# A minibinder against a helical face of a putative monooxygenase

The target was a putative monooxygenase from Thermomonosporaceae, with this sequence: MVRTVLKMRVREGCEGAFEDAWAEAAPKIRAHAGLLGQSLLREKDQPRTYMIMADWETVAHLEAFENSPVRQALSASLTPLREAAQKTILDDVGAREPAAPHGRNAQS

The starting design was a minibinder of 85 residues: SEEEERDDWYKYSLREILQMYRVLQRAMRKGAPPRDIRVLRRILMEMMRAEREQLIRWWFSGRLSPEQRRMLAEMFELAAREERQ

Backbone model:
């Protein structure tokens, strides 16, 4: 499993367009082979700072996505809406501990 | 395309500029606040100004799809209106 974290500072006034661009792309990204999960996050204390997190089964799946038209279209939509970006690719080097249930629809 | 693979020499590719126009259109259709629309329009104008020569070459290249040509024509018209303010 590899994880990508794309941290971006969104230009003032572009937050809605940024979120819409990701929302339009997300179902298409979900269709790519090897995607295990994805999310768009915003920092609570810095409301123009966003992160796209995605988990991929293998590096090969990630590379196939990185070269895809969906990835290129998403990048083309987001780049003009942001001031800065930093991409990090992470290996999973430890066992993941499941979070405790929060009481909603808990099933073992 | 070959031109998009060469955009190491360009600040913005044709695809990026056309996609920004689609972003602007979507925001207008969804009724985004006028302030946000002004920001998006300004960004598009900056991108078009930065790549004016590239856009002109594409316009005359004969390589545009009908949709790409229509979008670029609309963007040129928008840019002309913005310039007369």
């Amino acid at each position: 499993m590899v994880r990508t974290v794309l941290k971006m500072r969104v230009r003032e006034g572009c937050e809605g367009a940024f979120e819409d661009a990701w929302a339009e792309a997300a179902p298409k990204i979900r269709a790519h082979a090897g995607l295990l999960g994805q999310s768009l996050l915003r920092e609570k204390d810095q409301p123009r700072t966003y992160m796209i997190m995605a988990d991929w089964e293998t590096v090969a799946h990630l590379e196939a996505f990185e070269n895809s038209p969906v990835r290129q279209a998403l990048s083309a939509s987001l780049t003009p809406l942001r001031e800065a970006a930093q991409k990090t690719i992470l290996d999973d080097v430890g066992a993941r501990e499941p979070a405790a249930p929060h009481g909603r629809n808990a099933q073992s | 395309s070959e031109e998009e693979e060469r955009d190491d020499w360009y600040k913005y590719s044709l695809r990026e500029i056309l996609q920004m126009y689609r972003v602007l259109q979507r925001a207008m259709r969804k009724g985004a606040p006028p302030r946000d629309i002004r920001v998006l329009r300004r960004i598009l104008m900056e991108m078009m100004r930065a790549e004016r020569e590239q856009l002109i070459r594409w316009w005359f290249s004969g390589r545009l799809s009908p949709e790409q040509r229509r979008m670029l024509a609309e963007m040129f018209e928008l840019a002309a209106r913005e310039e007369r303010q």

The site brought together two stretches of the target. In the first, a loop of R11, E12 and G13 ran into a helix bearing C14, A17, A21 and the acidic D20 and E24. The second was helical and uncharged, presenting Q72, A73, A76, S77, T79, P80 and L81.

All the structures and changes in binding described here were computed, and none was measured. Each candidate was made from the best design at that point, called the parent, and every substitution was in the binder. The starting design could not be placed on the target with any confidence.

## The face of helix 1

The first candidate carried K30L, and if that substitution went ahead, the prediction was that the parent would be the better binder of the two. Leucine removed a positive charge from the binder's first helix and put a branched hydrocarbon in its place. Neither version had a reliable pose, so there were no contacts to explain the loss. K30 stayed.

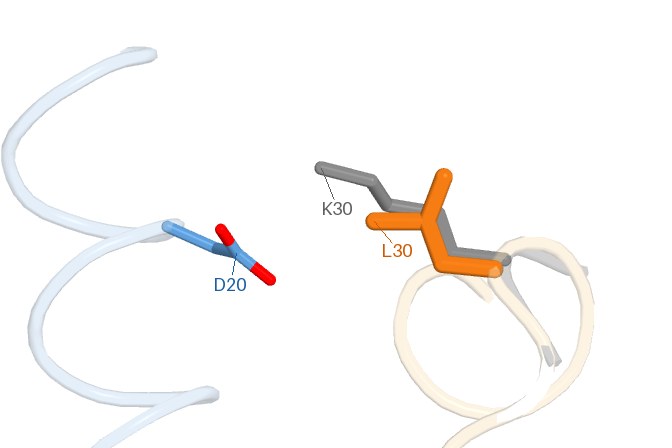
The binder's K30L is shown with target D20, with the old side chain gray, the new one orange and the target's residues blue, as in all the close-ups. Each close-up shows one of several predicted models, with close polar atoms joined by dashes; the description keeps to bonds found in a majority of the models.

Next came Q19F together with R26K, and honestly, the double mutant looked like a step backward in the predictions. Both positions lay in helix 1, where one gained a bulky aromatic ring and the other kept its charge but traded a guanidinium group for an amine. The placement was still uncertain, and the cost could not be assigned to either substitution alone. Both were dropped.

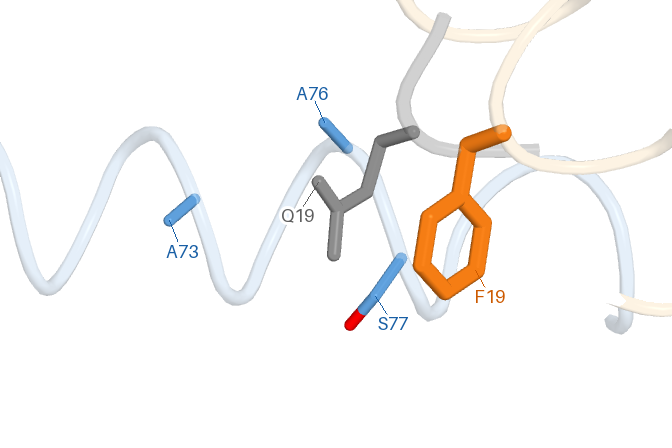
The binder's Q19F is shown with target A73, A76 and S77.

Incorporating R15M was predicted to boost affinity by a large margin. With arginine here the binder had lacked a settled position, whereas with methionine it docked, and M15 lay against target Q72 and A76. I read this as a better chemical match. An alanine methyl and the aliphatic stem of a glutamine offer nothing to balance a buried charge, but they suit a flexible, nonpolar side chain. This candidate became the parent.

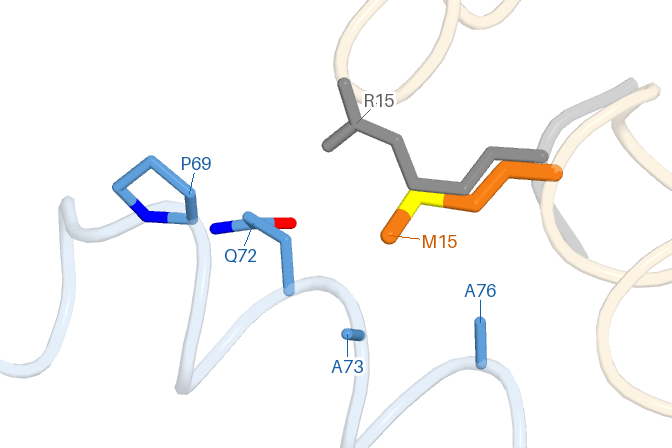
The binder's R15M is shown with target P69, Q72, A73 and A76.

## Helix 2, the target's loop and the surrounding scaffold

Against the target, the form carrying D36Q and E46K was predicted to perform far worse than the parent. Both positions belonged to helix 2. In the parent, binder D36 rested on target G13 and binder E46 just grazed target R11, but after the substitutions the binder could no longer be placed reliably. A longer, neutral residue at 36 might have fitted poorly against the loop, or the lysine might have been repelled by the target's arginine. This candidate could not separate those possibilities, and it was set aside.

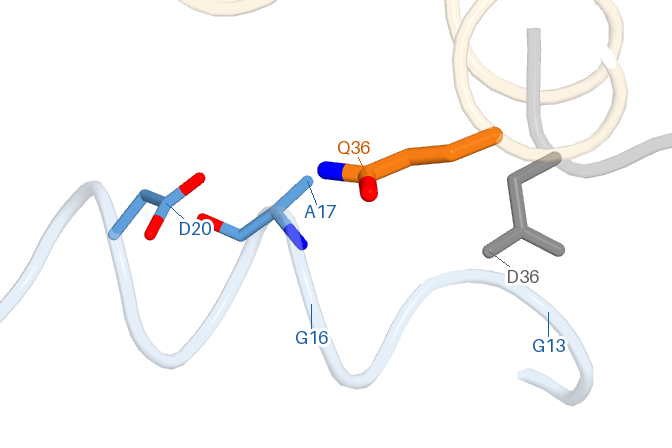
The binder's D36Q is shown with target G13, G16, A17 and D20.

The variant combining E5R and E46R was expected to bind the target more tightly than the parent did. Binder position 5, in a loop near the amino terminus, made no lasting contact as either residue, and position 46 gave up its faint contact with target R11. The contacts therefore did not explain the gain. Two charge reversals made the binder more positive, which may have suited the acidic part of the site, but neither could be credited alone. Both were carried forward. Since a positive residue was acceptable at 46 here, D36Q became the likelier cause of the previous loss.

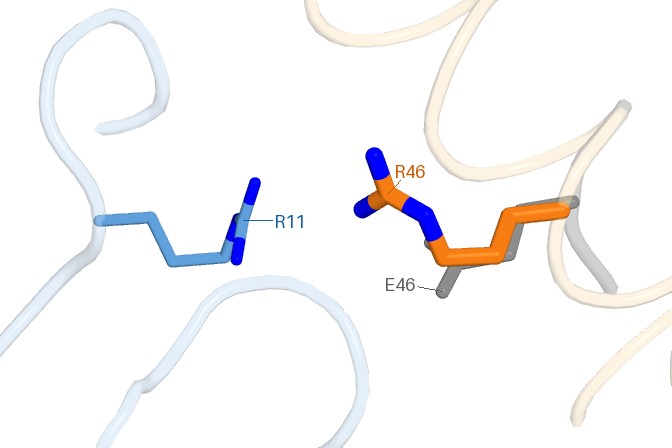
The binder's E46R is shown with target R11.

With M71L, the binder was expected to bind about as tightly as before. This position lay in helix 3, and neither methionine nor leucine engaged the target consistently. An exchange between hydrophobic residues of similar size, away from the interface, presumably left the binding surface much as it was. The parent kept M71.

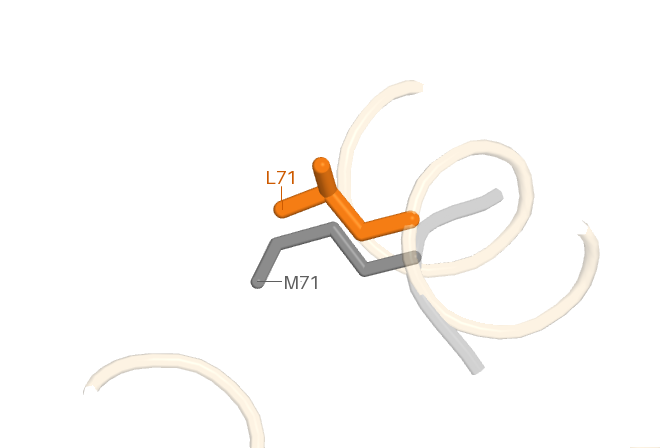
The binder's M71L is shown, with no target residue near enough to draw.

If D36G went ahead, the parent was predicted to remain by far the better binder. The aspartate had sat against target G13, and with glycine in its place the whole pose became uncertain. This time position 36 had changed alone, so its importance was clear. Glycine has no side chain to lay against the target and also tends to loosen a helix, and either effect could have contributed. D36 was retained.

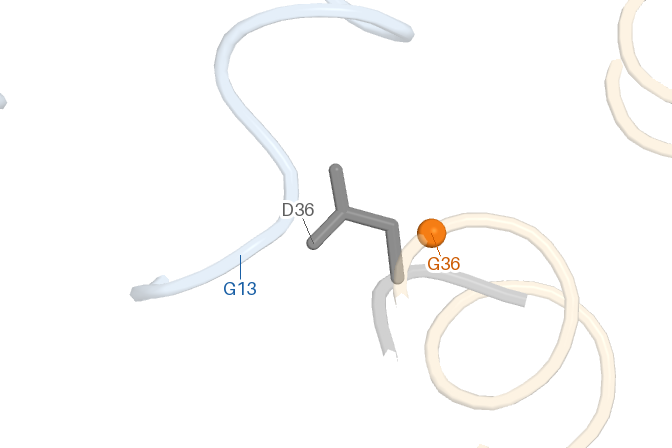
The binder's D36G is shown with target G13.

The W59E mutant frankly looked like a setback for predicted binding. Neither the tryptophan nor the glutamate, far along helix 2, held a contact with the target, so the interface gave no direct explanation. A large aromatic side chain often helps hold a small helical bundle together, and replacing it with a carboxylate may have disturbed the binder's own packing. The substitution was not kept.

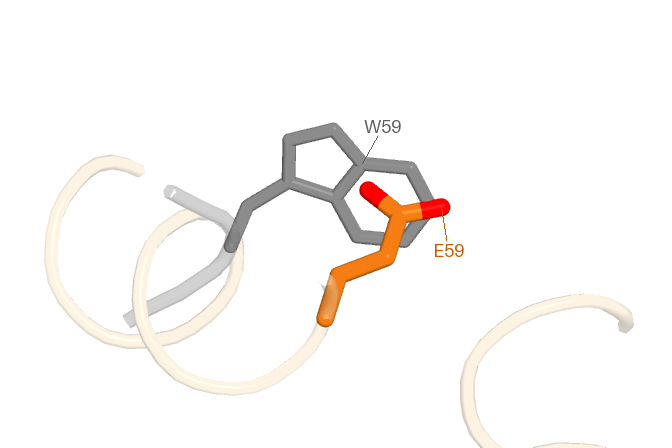
The binder's W59E is shown, with no target residue within drawing distance.

## Close packing along helices 1 and 2

Introducing Q19A raised the predicted affinity. Glutamine at this helix 1 position had leaned on target A76, and alanine kept that contact with a much smaller side chain. Probably the helices fitted together more easily without a polar amide between them, and alanine's preference for helices may also have helped. The earlier loss with phenylalanine was consistent with limited room, although that candidate had also carried R26K and came from a different parent. A19 was carried forward.

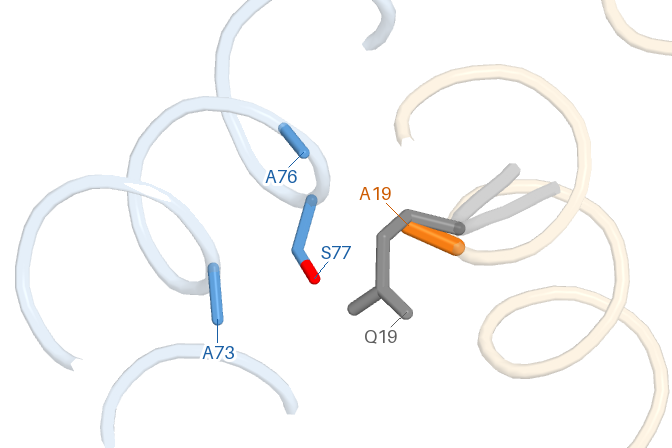
The binder's Q19A is shown with target A73, A76 and S77.

The D36S form performed worse than the parent against the modelled target. Where the aspartate had nestled against target G13, serine made a hydrogen bond to that residue's backbone, so a new hydrogen bond did not guarantee a better design. Glutamine, glycine and serine had now all appeared at 36 in poorer candidates. Each removed the negative charge and altered the length of the side chain, which suggested that aspartate's charge, shape or both mattered. D36 stayed in place.

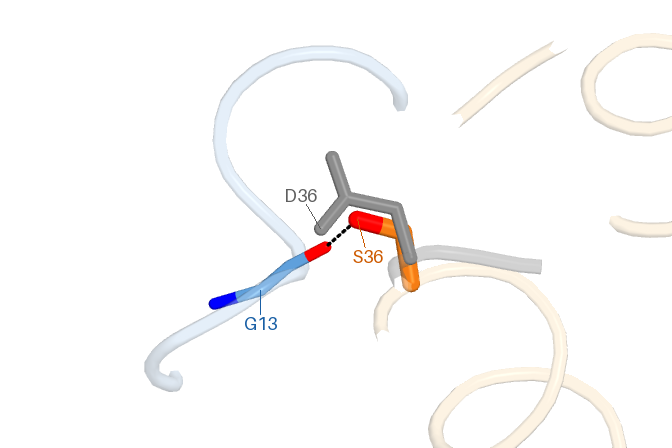
The binder's D36S is shown with target G13.

The P34E variant was predicted to bind the target about as well as the parent. This residue sat at the start of helix 2, close in sequence to binder D36, yet it had no persistent contact with the target before or after. Proline and glutamate are both comfortable in the first turn of a helix, which may be why the exchange mattered so little. The proline was kept.

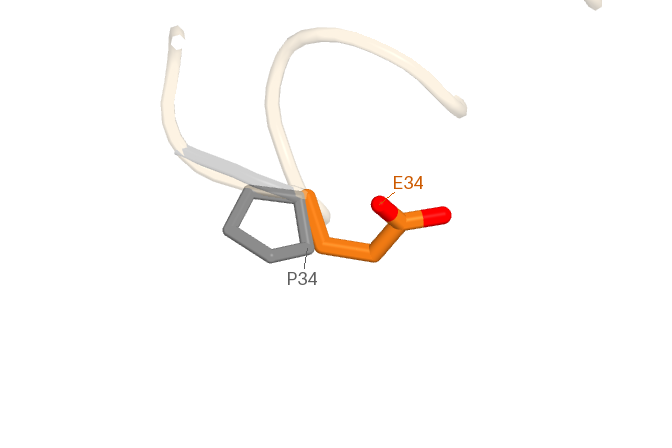
The binder's P34E is shown, with no target residue close enough to include.

With V23A, the binder was expected to bind more tightly. Valine in helix 1 had pressed against target L81, whereas alanine made no regular contact at all. Its neighbors changed too: binder A19 moved from target A76 to S77, and binder M20 lost its contact with target P80. My inference is that removing a beta-branched side chain let helix 1 settle into a more favorable position, perhaps while stabilizing the helix itself, since the lost contacts alone would not have suggested a gain. This candidate became the parent.

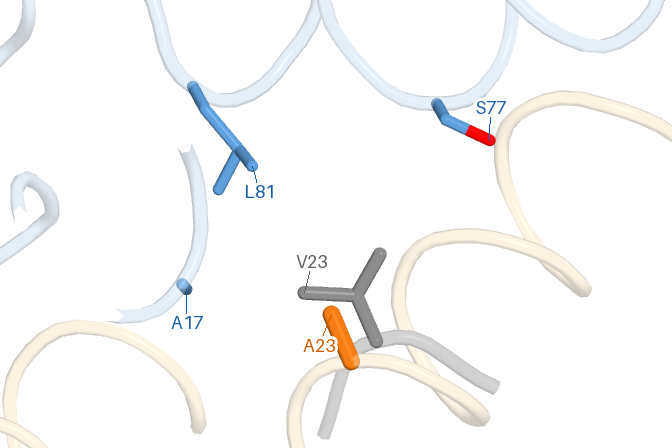
The binder's V23A is shown with target A17, S77 and L81.

## The rim of the interface and the binder's loops

If E16Q went ahead, the modelling indicated, the parent would simply be matched as a binder. Glutamate and glutamine at this helix 1 position both lay against target A76. The two have nearly the same shape and the same aliphatic stem, so the contact probably depended on that shared portion more than on the charge. E16 remained.

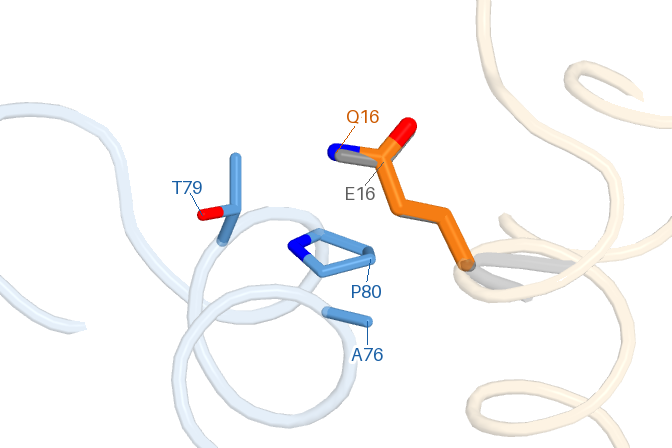
The binder's E16Q is shown with target A76, T79 and P80.

The M45L mutant honestly looked like a wash for predicted binding. Although it was next to binder R46 in helix 2, position 45 formed no stable contact with the target as either residue. Leucine presumably served as well as methionine in whatever role the position had within the binder. The parent was unchanged.

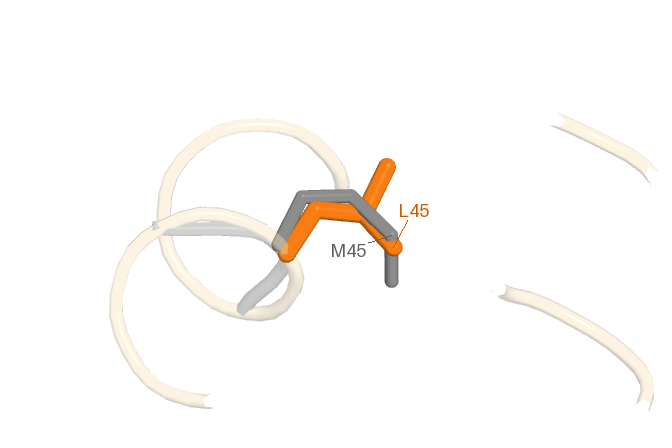
The binder's M45L is shown, with no target residue near enough to appear.

Incorporating E3Q left the computed affinity essentially unaltered. This loop residue did not engage the target in either form. Elsewhere, binder R35 gained a salt bridge with target E12, but no overall benefit came with it. Salt bridges at a protein surface often contribute little, because both partners must give up some of their interaction with water, and that may have applied here. The substitution was not adopted.

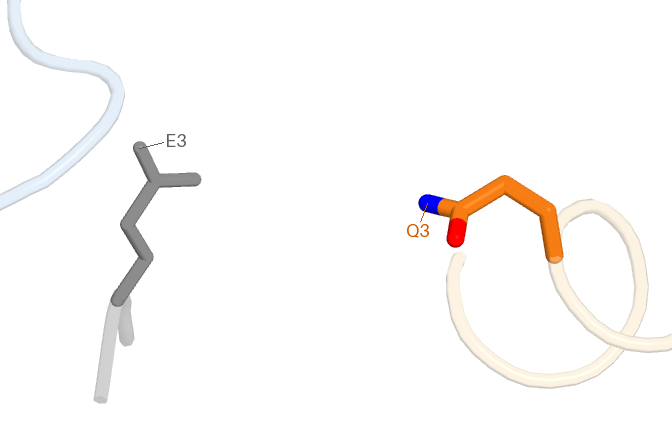
The binder's E3Q is shown with the old binder laid onto the new pose and no target residue close enough to draw.

Against the target, the Y10F form was predicted to perform on a par with the parent. Removing the hydroxyl left this loop position without a lasting target contact, as before. Binder R46, which in this parent lay near the similarly charged target R11, no longer did so in the candidate. Separating two positive charges might have been expected to help, so that repulsion was probably weak or its relief was offset elsewhere. Y10 was retained.

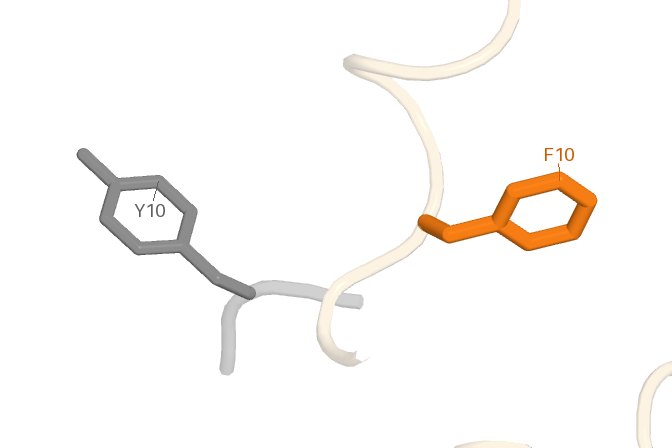
The binder's Y10F is shown with the old binder superimposed on the new pose and no target residue within drawing distance.

## The interface as a whole

The best design was the one that emerged from the V23A candidate. It carried E5R, R15M, Q19A, V23A and E46R, had a confidently modelled interface, and was predicted to bind far better than the starting design.

Its sequence was: SEEERRDDWYKYSLMEILAMYRALQRAMRKGAPPRDIRVLRRILMRMMRAEREQLIRWWFSGRLSPEQRRMLAEMFELAAREERQ

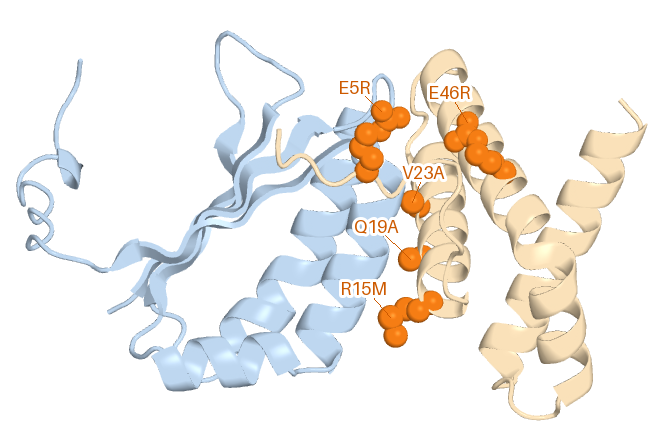
The whole final complex is shown with the target pale blue, the binder pale orange and the side chains that differ from the start as orange spheres.

The predictions favored a binder whose first helix presented a compact, largely nonpolar face to the target's uncharged stretch. The clearest preference was for methionine over arginine at binder position 15, against target Q72 and A76. Beside it, position 16 accepted either glutamate or glutamine on target A76. Alanine was favored at 19, against target S77, and at 23, where it did better than a valine that touched the target. Binder M20 on target L81, binder L40 on target A17 and binder M47 on target P80 completed the hydrophobic surface, although none of these was varied.

The target's acidic patch was met by long, basic side chains. Binder R26 lay against target D20 and formed a salt bridge with target E24, while binder K30 paired with target D20. The losses with K30L and with the candidate containing R26K fitted that picture, but both came before a reliable pose, and R26K was never tested alone. At the target's loop, the predictions favored aspartate at binder position 36, against G13, over every replacement tried. The binder's arginines at 5 and 46 were supported only as a pair, and R46 ended up near a like charge, target R11.

The changes to avoid, on these predictions, were replacing the binder's D36, removing the charge at 30, putting arginine at 15, adding bulk at 19 or 23, and exchanging the binder's W59 for an acid. Conservative substitutions away from the interface made little difference. What the predictions favored for this target was a flexible hydrophobic residue at 15, small side chains at 19 and 23, positive charges facing the acidic patch, and an aspartate against the loop.